# Side-chain preferences of a minibinder against ribosomal protein uL24c

The target was uL24c, a protein of the large ribosomal subunit, from the PX clade. Its site spanned strands and loops, and faced the second and third helices of a 77-residue minibinder.

Target sequence: MEKKRRLKKGDEVKIISGAYKGEFGIIKKVLTKSNKIIVNSINIKVKHIKPSRISQTGNIKRFEFPIHISNVSLRKGVENS

Starting binder: SEEERRIFERAERIIDDLIYEYERLGRVDLDLEQEIDSALVYYYFIAFDLDMDDLLDFVFDKFEEFERLMAEARRRQ

Co-folded model of the target and the binder:
């Protein structure tokens, strides 16, 4: 039950609550001050940036929003060790 | 660093000004919403690419604040 509590970039986690409950992902970034993490391909937001007449700024942007660490549980990289 | 401090201060000024303007308006304004989204996305990528965690936290906090304000504006109309 008691495991390492410090999350770091590269750790695999399981989402244990919210819309992504049951999914797994790799931590891309840890935001220690706010107790949040950004998990690869989890909690993706889509933002529509309107095209300009210059045309290169108008795009659909996709990026990950953070998840609070209370919504994840740590998985070790090697379960059988 | 001094450069990161300047970037952060500029982001705060731009984003806080826009969100305050939206809050004061008190109604849905799609053009202003686009300006806010564009500023937030711009600084999200800057903060992520430059590894500026404090700025990234600020940007996410402002995304959440903005979403609450948008929902409130839609309920009032």
């Amino acid at each position: 039950m008691e495991k390492k509590r410090r999350l770091k970039k590269g750790d695999e986690v399981k989402i244990i609550s919210g819309a992504y409950k049951g999914e797994f992902g790799i931590i891309k970034k840890v935001l220690t001050k706010s107790n949040k993490i950004i998990v690869n391909s989890i909690n993706i937001k889509v933002k529509h940036i309107k095209p300009s007449r210059i045309s290169q700024t108008g795009n659909i942007k996709r990026f990950e929003f953070p998840i609070h660490i209370s919504n994840v549980s740590l998985r070790k990289g090697v379960e059988n060790s | 660093s001094e450069e990161e401090r300047r970037i952060f201060e500029r982001a705060e000024r731009i984003i806080d000004d826009l969100i305050y303007e939206y809050e004061r308006l008190g109604r849905v304004d799609l053009d202003l919403e686009q300006e806010i989204d564009s500023a937030l996305v711009y600084y999200y990528f800057i903060a992520f690419d430059l590894d500026m965690d404090d700025l990234l936290d600020f940007v996410f906090d402002k995304f959440e604040e903005f979403e609450r304000l948008m929902a409130e504006a839609r309920r009032r109309q």

At this site, the target's hydrophobic L31, I38, I49, F63, F65 and P66 lay among lysines such as K29, K45, K47 and K50. Every structure and binding outcome here was computed, not measured. Each variant was built on, and compared with, the best design so far, called the incumbent. Mutations always refer to the binder.

## 1. S38T and F60V

Binder S38 grazed target I49, while F60 lay against target L31, I38, F65 and P66. The variant ranked better and became the incumbent. T38 packed on I49, plausibly through its added methyl group. V60 kept only F65 and P66, and binder E67 gained a salt bridge to target K45. Either mutation could have supplied the gain.

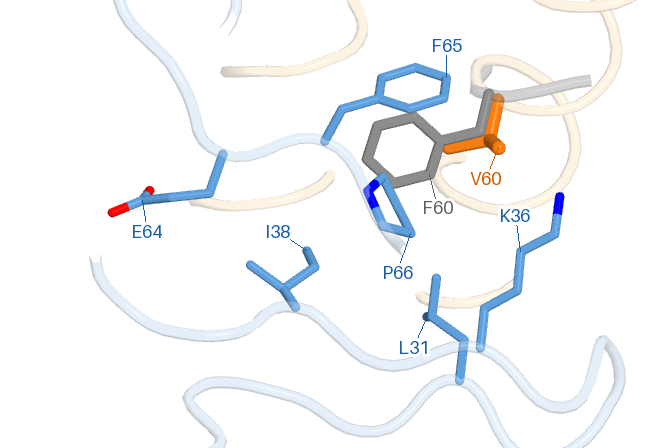
F60V near target L31, I38, F65 and P66, with the old side chain gray, the new one orange and target residues blue. Only one of the repeated predictions is pictured each time, with dashes for its possible hydrogen bonds; the text follows the consensus of the predictions, so the two can differ.

## 2. T38V and V60F

Binder T38 rested on target I49, and V60 on target F65 and P66. Computed binding fell steeply, and no reliable pose emerged. Since the starting design had accommodated F60, suspicion fell on the loss of threonine's hydroxyl, although the combination may have mattered.

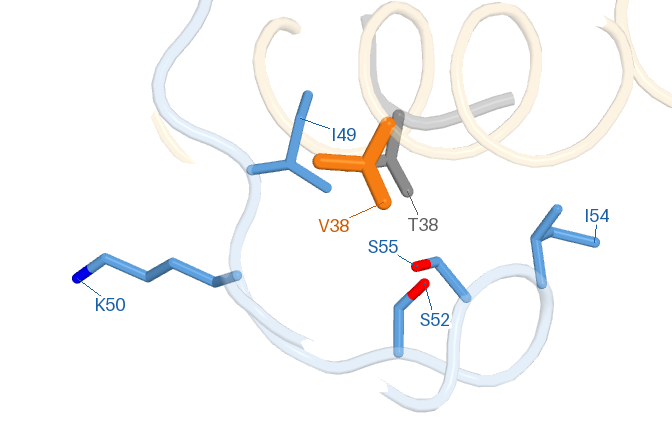
T38V overlaid on the incumbent's pose, near target I49 and K50.

## 3. Y42F and F45G

Binder Y42 touched target I54, and F45 covered target K61 and F63. This variant scored far below the incumbent. F42 still met I54, but G45 made no lasting contact. Glycine was the likelier cause, since it removes the ring and tends to destabilize helices.

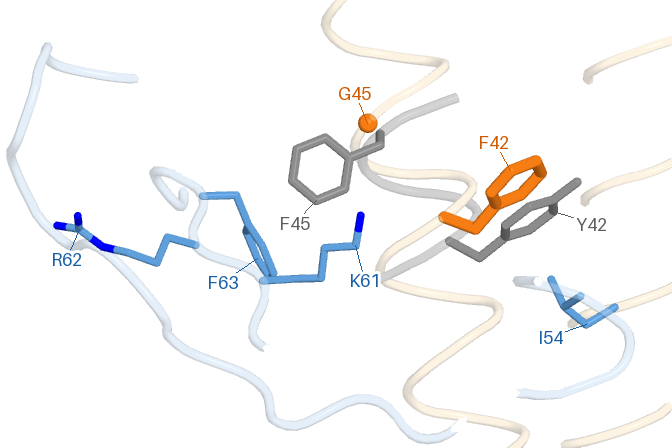
F45G and Y42F beside target I54, K61 and F63.

## 4. G26E and V41I

Binder G26 sat in a loop without steady target contact, whereas V41 nestled among target K47, I49, K61 and F63. The pair was predicted to bind more weakly. I41 kept the same partners and E26 found none, so the contacts left the decline unexplained.

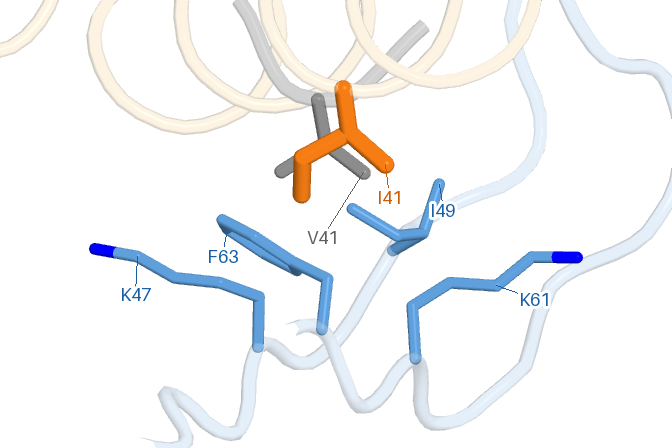
V41I among target K47, I49, K61 and F63.

## 5. A39S and D61S

Binder A39 and D61 only brushed target I54 and K36, respectively. Nevertheless, the variant ranked far worse and could not be placed confidently. Such marginal contacts hardly explained this, though serine's modest helix propensity or the lost negative charge may have contributed.

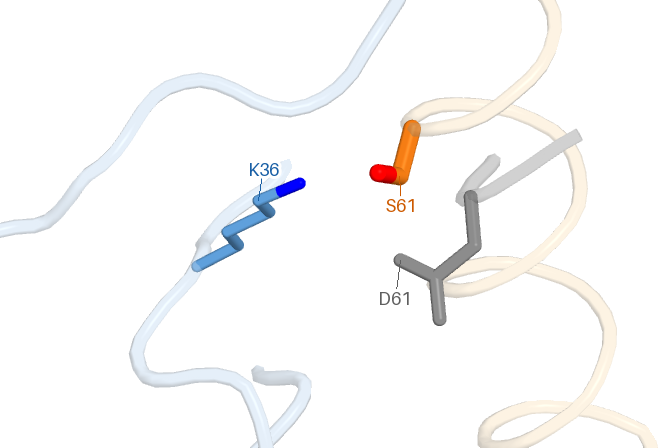
D61S superimposed on the incumbent's pose, near target K36.

## 6. D57L and V60F

Binder D57 hydrogen-bonded to target S34, and V60 contacted target F65 and P66. Computed binding went down. L57 packed on target L31, and F60 reached L31 and I38 again, but the added packing apparently did not offset the lost hydrogen bond or possible crowding.

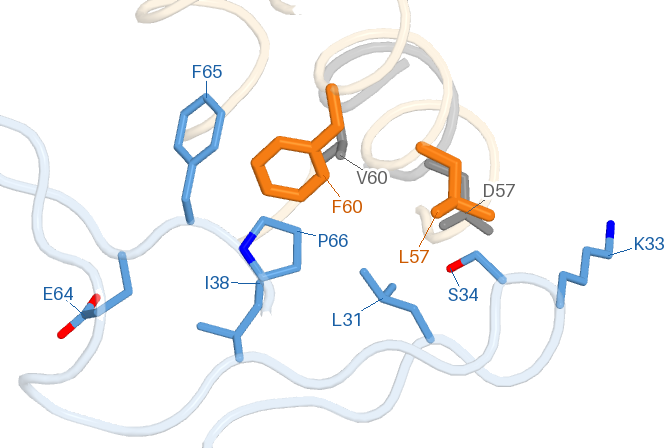
V60F and D57L near target L31, S34, I38 and F65.

## 7. D57E and E64L

These mutations altered binder D57, which bonded to target S34, and binder E64, which formed a salt bridge with target K36. The variant was predicted to bind more tightly and replaced the incumbent. E57 kept the S34 bond, packed on target L31 and K33, and hydrogen-bonded to the backbone of K33 and S34, probably thanks to its greater reach. L64 exchanged the salt bridge for hydrophobic contact with target F65. Their contributions were not separated.

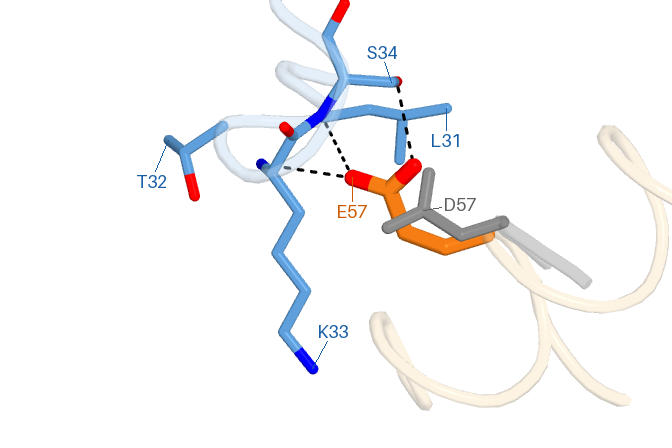
D57E at target L31, T32, K33 and S34.

## 8. D37Q and L64W

Binder D37 paired with the charge of target K47, and L64 leaned on target F65. The mutations were predicted to be very harmful. Neutral Q37 touched target K47 and I49 without a salt bridge, while W64 left F65 and scarcely reached target K36. Both losses plausibly counted.

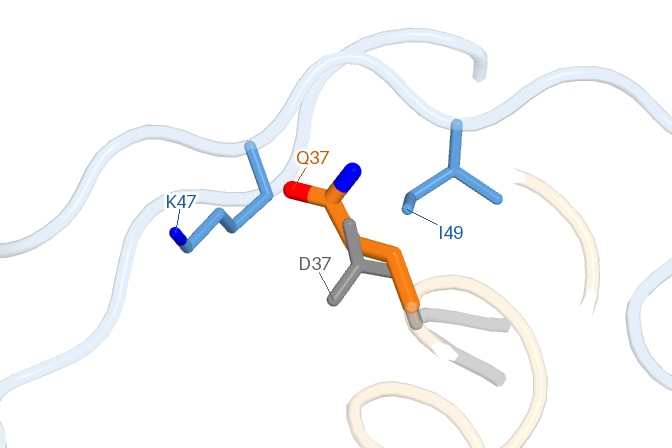
D37Q beside target K47 and I49.

## 9. Q34K and F48V

Binder Q34 hydrogen-bonded to the backbone of target H48 and touched K50, while F48 lay across target K28, K29 and I38. The variant ranked worse. K34 brought a positive charge close to K50, inviting repulsion, and V48 seemed too short to maintain any contact.

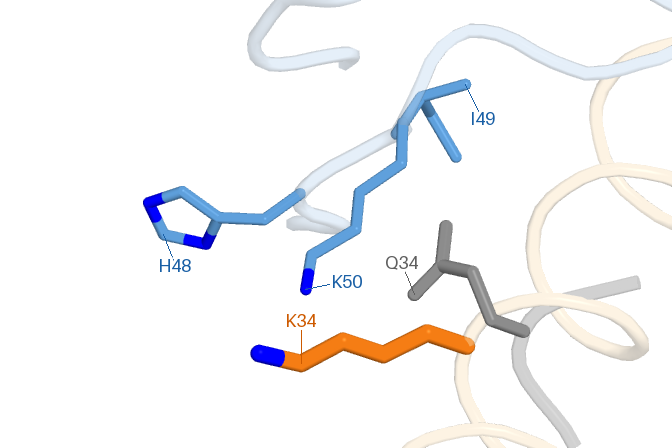
Q34K near target H48, I49 and K50.

## 10. E21R and V60F

Binder E21, on the first helix, had no steady target partner, while V60 met target F65 and P66. This pair scored below the incumbent. R21 remained unengaged. F60 added target L31 and I38, but binder E57 lost its bond to the target K33 backbone. The ring may have disturbed that neighbour, though the charge reversal could also have been unfavourable near a basic target.

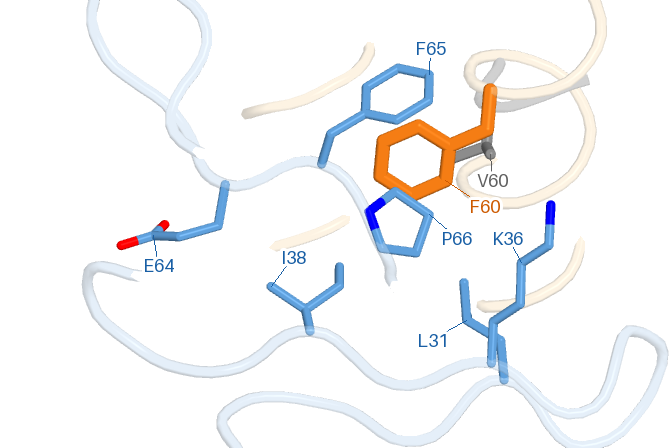
V60F near target L31, I38, F65 and P66.

## 11. Y44K and L64E

Binder Y44 packed on target F63 and hydrogen-bonded to the backbone of target E64, while binder L64 touched target F65. The variant was predicted to bind far more weakly, with no dependable pose. Earlier incumbents had tolerated glutamate at position 64, which pointed toward Y44K and its exchange of an aromatic anchor for a positive charge.

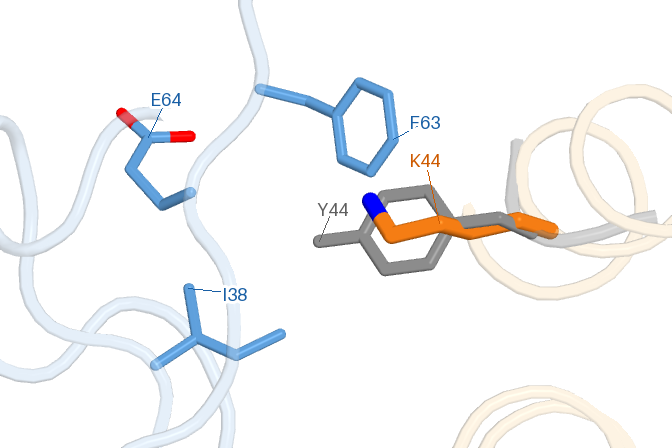
Y44K beside target I38, F63 and E64.

## 12. V60W and E67Y

Binder V60 sat against target F65 and P66, and E67 formed a salt bridge with target K45. Computed binding dropped sharply, and the placement became uncertain. Tryptophan was possibly too bulky, and tyrosine could not replace the ion pair.

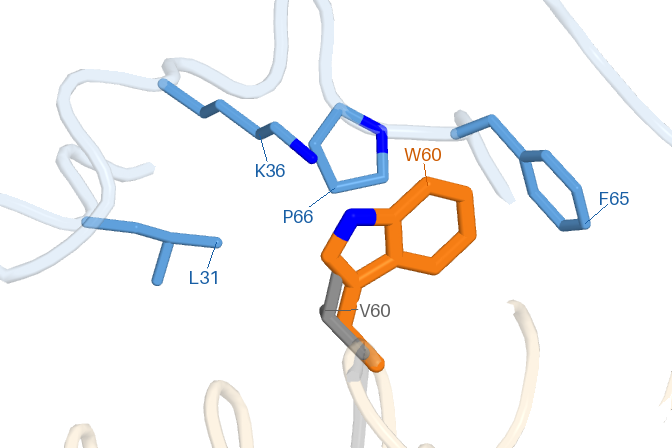
V60W near target L31, K36, F65 and P66.

## 13. D31Y and V41R

Binder D31 lacked a stable target contact, while V41 was surrounded by target K47, I49, K61 and F63. The variant ranked far worse and yielded no trustworthy pose. A long, positive arginine probably suited this lysine-flanked hydrophobic patch poorly, although it was not tested alone.

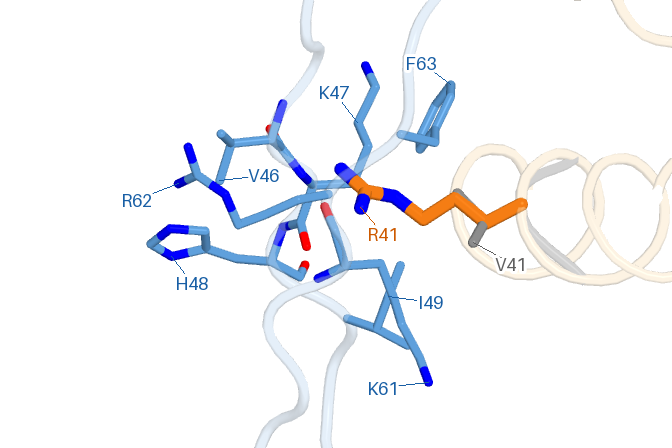
V41R laid onto the incumbent's pose, among target K47, I49, K61 and F63.

## 14. E57D and F63Y

Binder E57 engaged the target loop at K33 and S34 as well as L31, and binder F63 packed on target F63 and F65. The pair was predicted to be harmful. Y63 kept both partners and added target K47. D57 retained L31 and the S34 side-chain bond but lost the backbone bonds, the more evident cost.

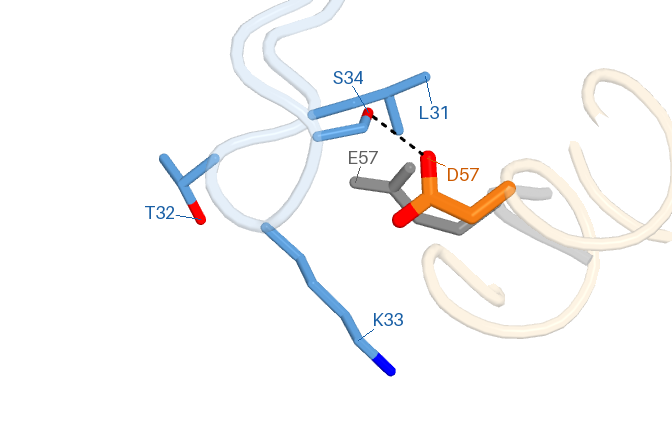
E57D beside target L31, K33 and S34.

## 15. E57D and L64M

Binder E57, with its hold on target K33 and S34, was now changed together with L64, which contacted target F65. The result scored below the incumbent. M64 preserved the F65 contact, while D57 again lost the backbone bonds. The repeated pattern suggested that aspartate was too short.

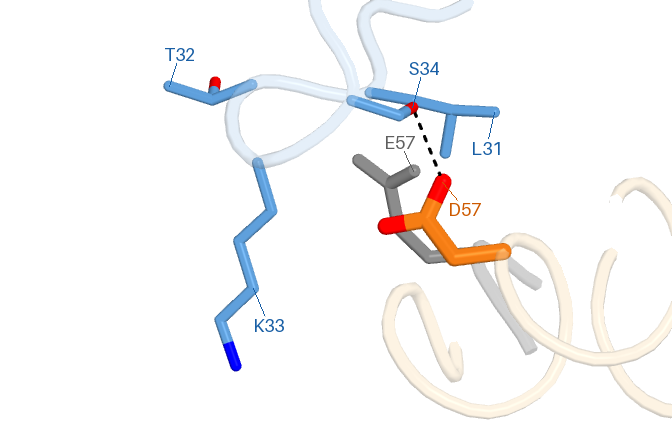
E57D near target T32, K33 and S34.

## 16. F48M and M70Q

Binder F48 packed on target K28, K29 and I38, whereas M70 made no persistent contact. Computed binding went up, and the variant became the incumbent. M48 kept the same partners and Q70 gained none, so the contacts offered no clear explanation. Flexible methionine may have fitted better, or glutamine may have suited a position outside the interface.

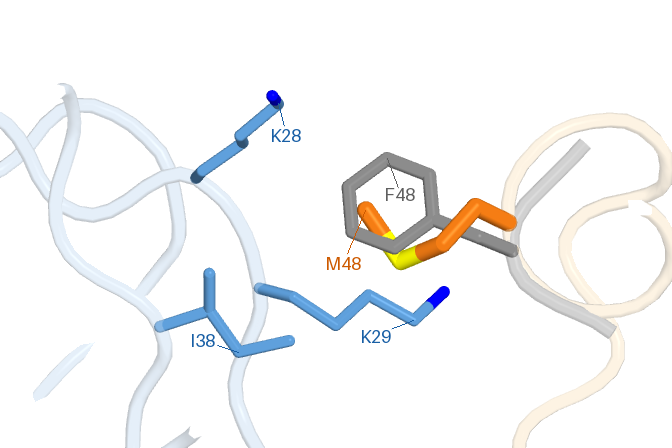
F48M against target K28, K29 and I38.

## The final design and the target's preferences

The best design carried S38T, F48M, D57E, F60V, E64L and M70Q. It ranked far better than the start, with a confidently predicted interface.

Final binder: SEEERRIFERAERIIDDLIYEYERLGRVDLDLEQEIDTALVYYYFIAMDLDMDDLLEFVVDKFLEFERLQAEARRRQ

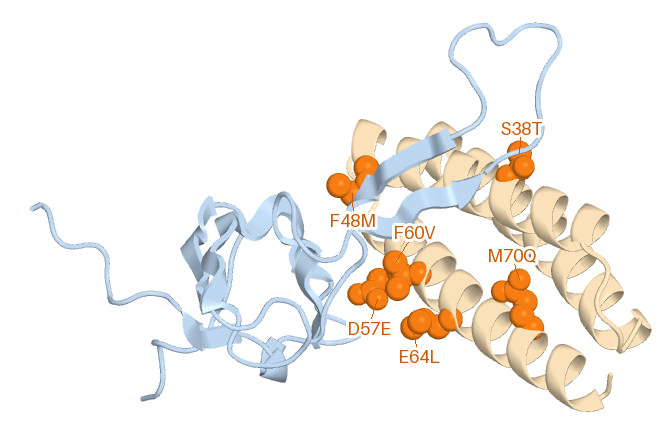
The final complex, with the target pale blue, the binder pale orange and mutated side chains as orange spheres.

Because mutations came in pairs, individual preferences remained inferences. The predictions favoured a hydrophobic centre, with binder V41, Y44, F45 and F63 around target F63, and moderately sized V60 and L64 against target F65. Position 48 suited a side chain long enough to reach target I38, such as methionine. Threonine at 38 offered both packing on target I49 and, in the final model, a hydrogen bond to the K50 backbone.

Around this centre, the favoured designs kept acids facing target lysines: D37 at K47, D51 and D53 at K29, and E67 at K45. Glutamate at 57 was preferred for reaching the backbone of target T32 to S34. The predictions argued against positive charges at binder positions 34, 41 and 44, large rings at 60 and 64, and short side chains at 45, 48 and 57.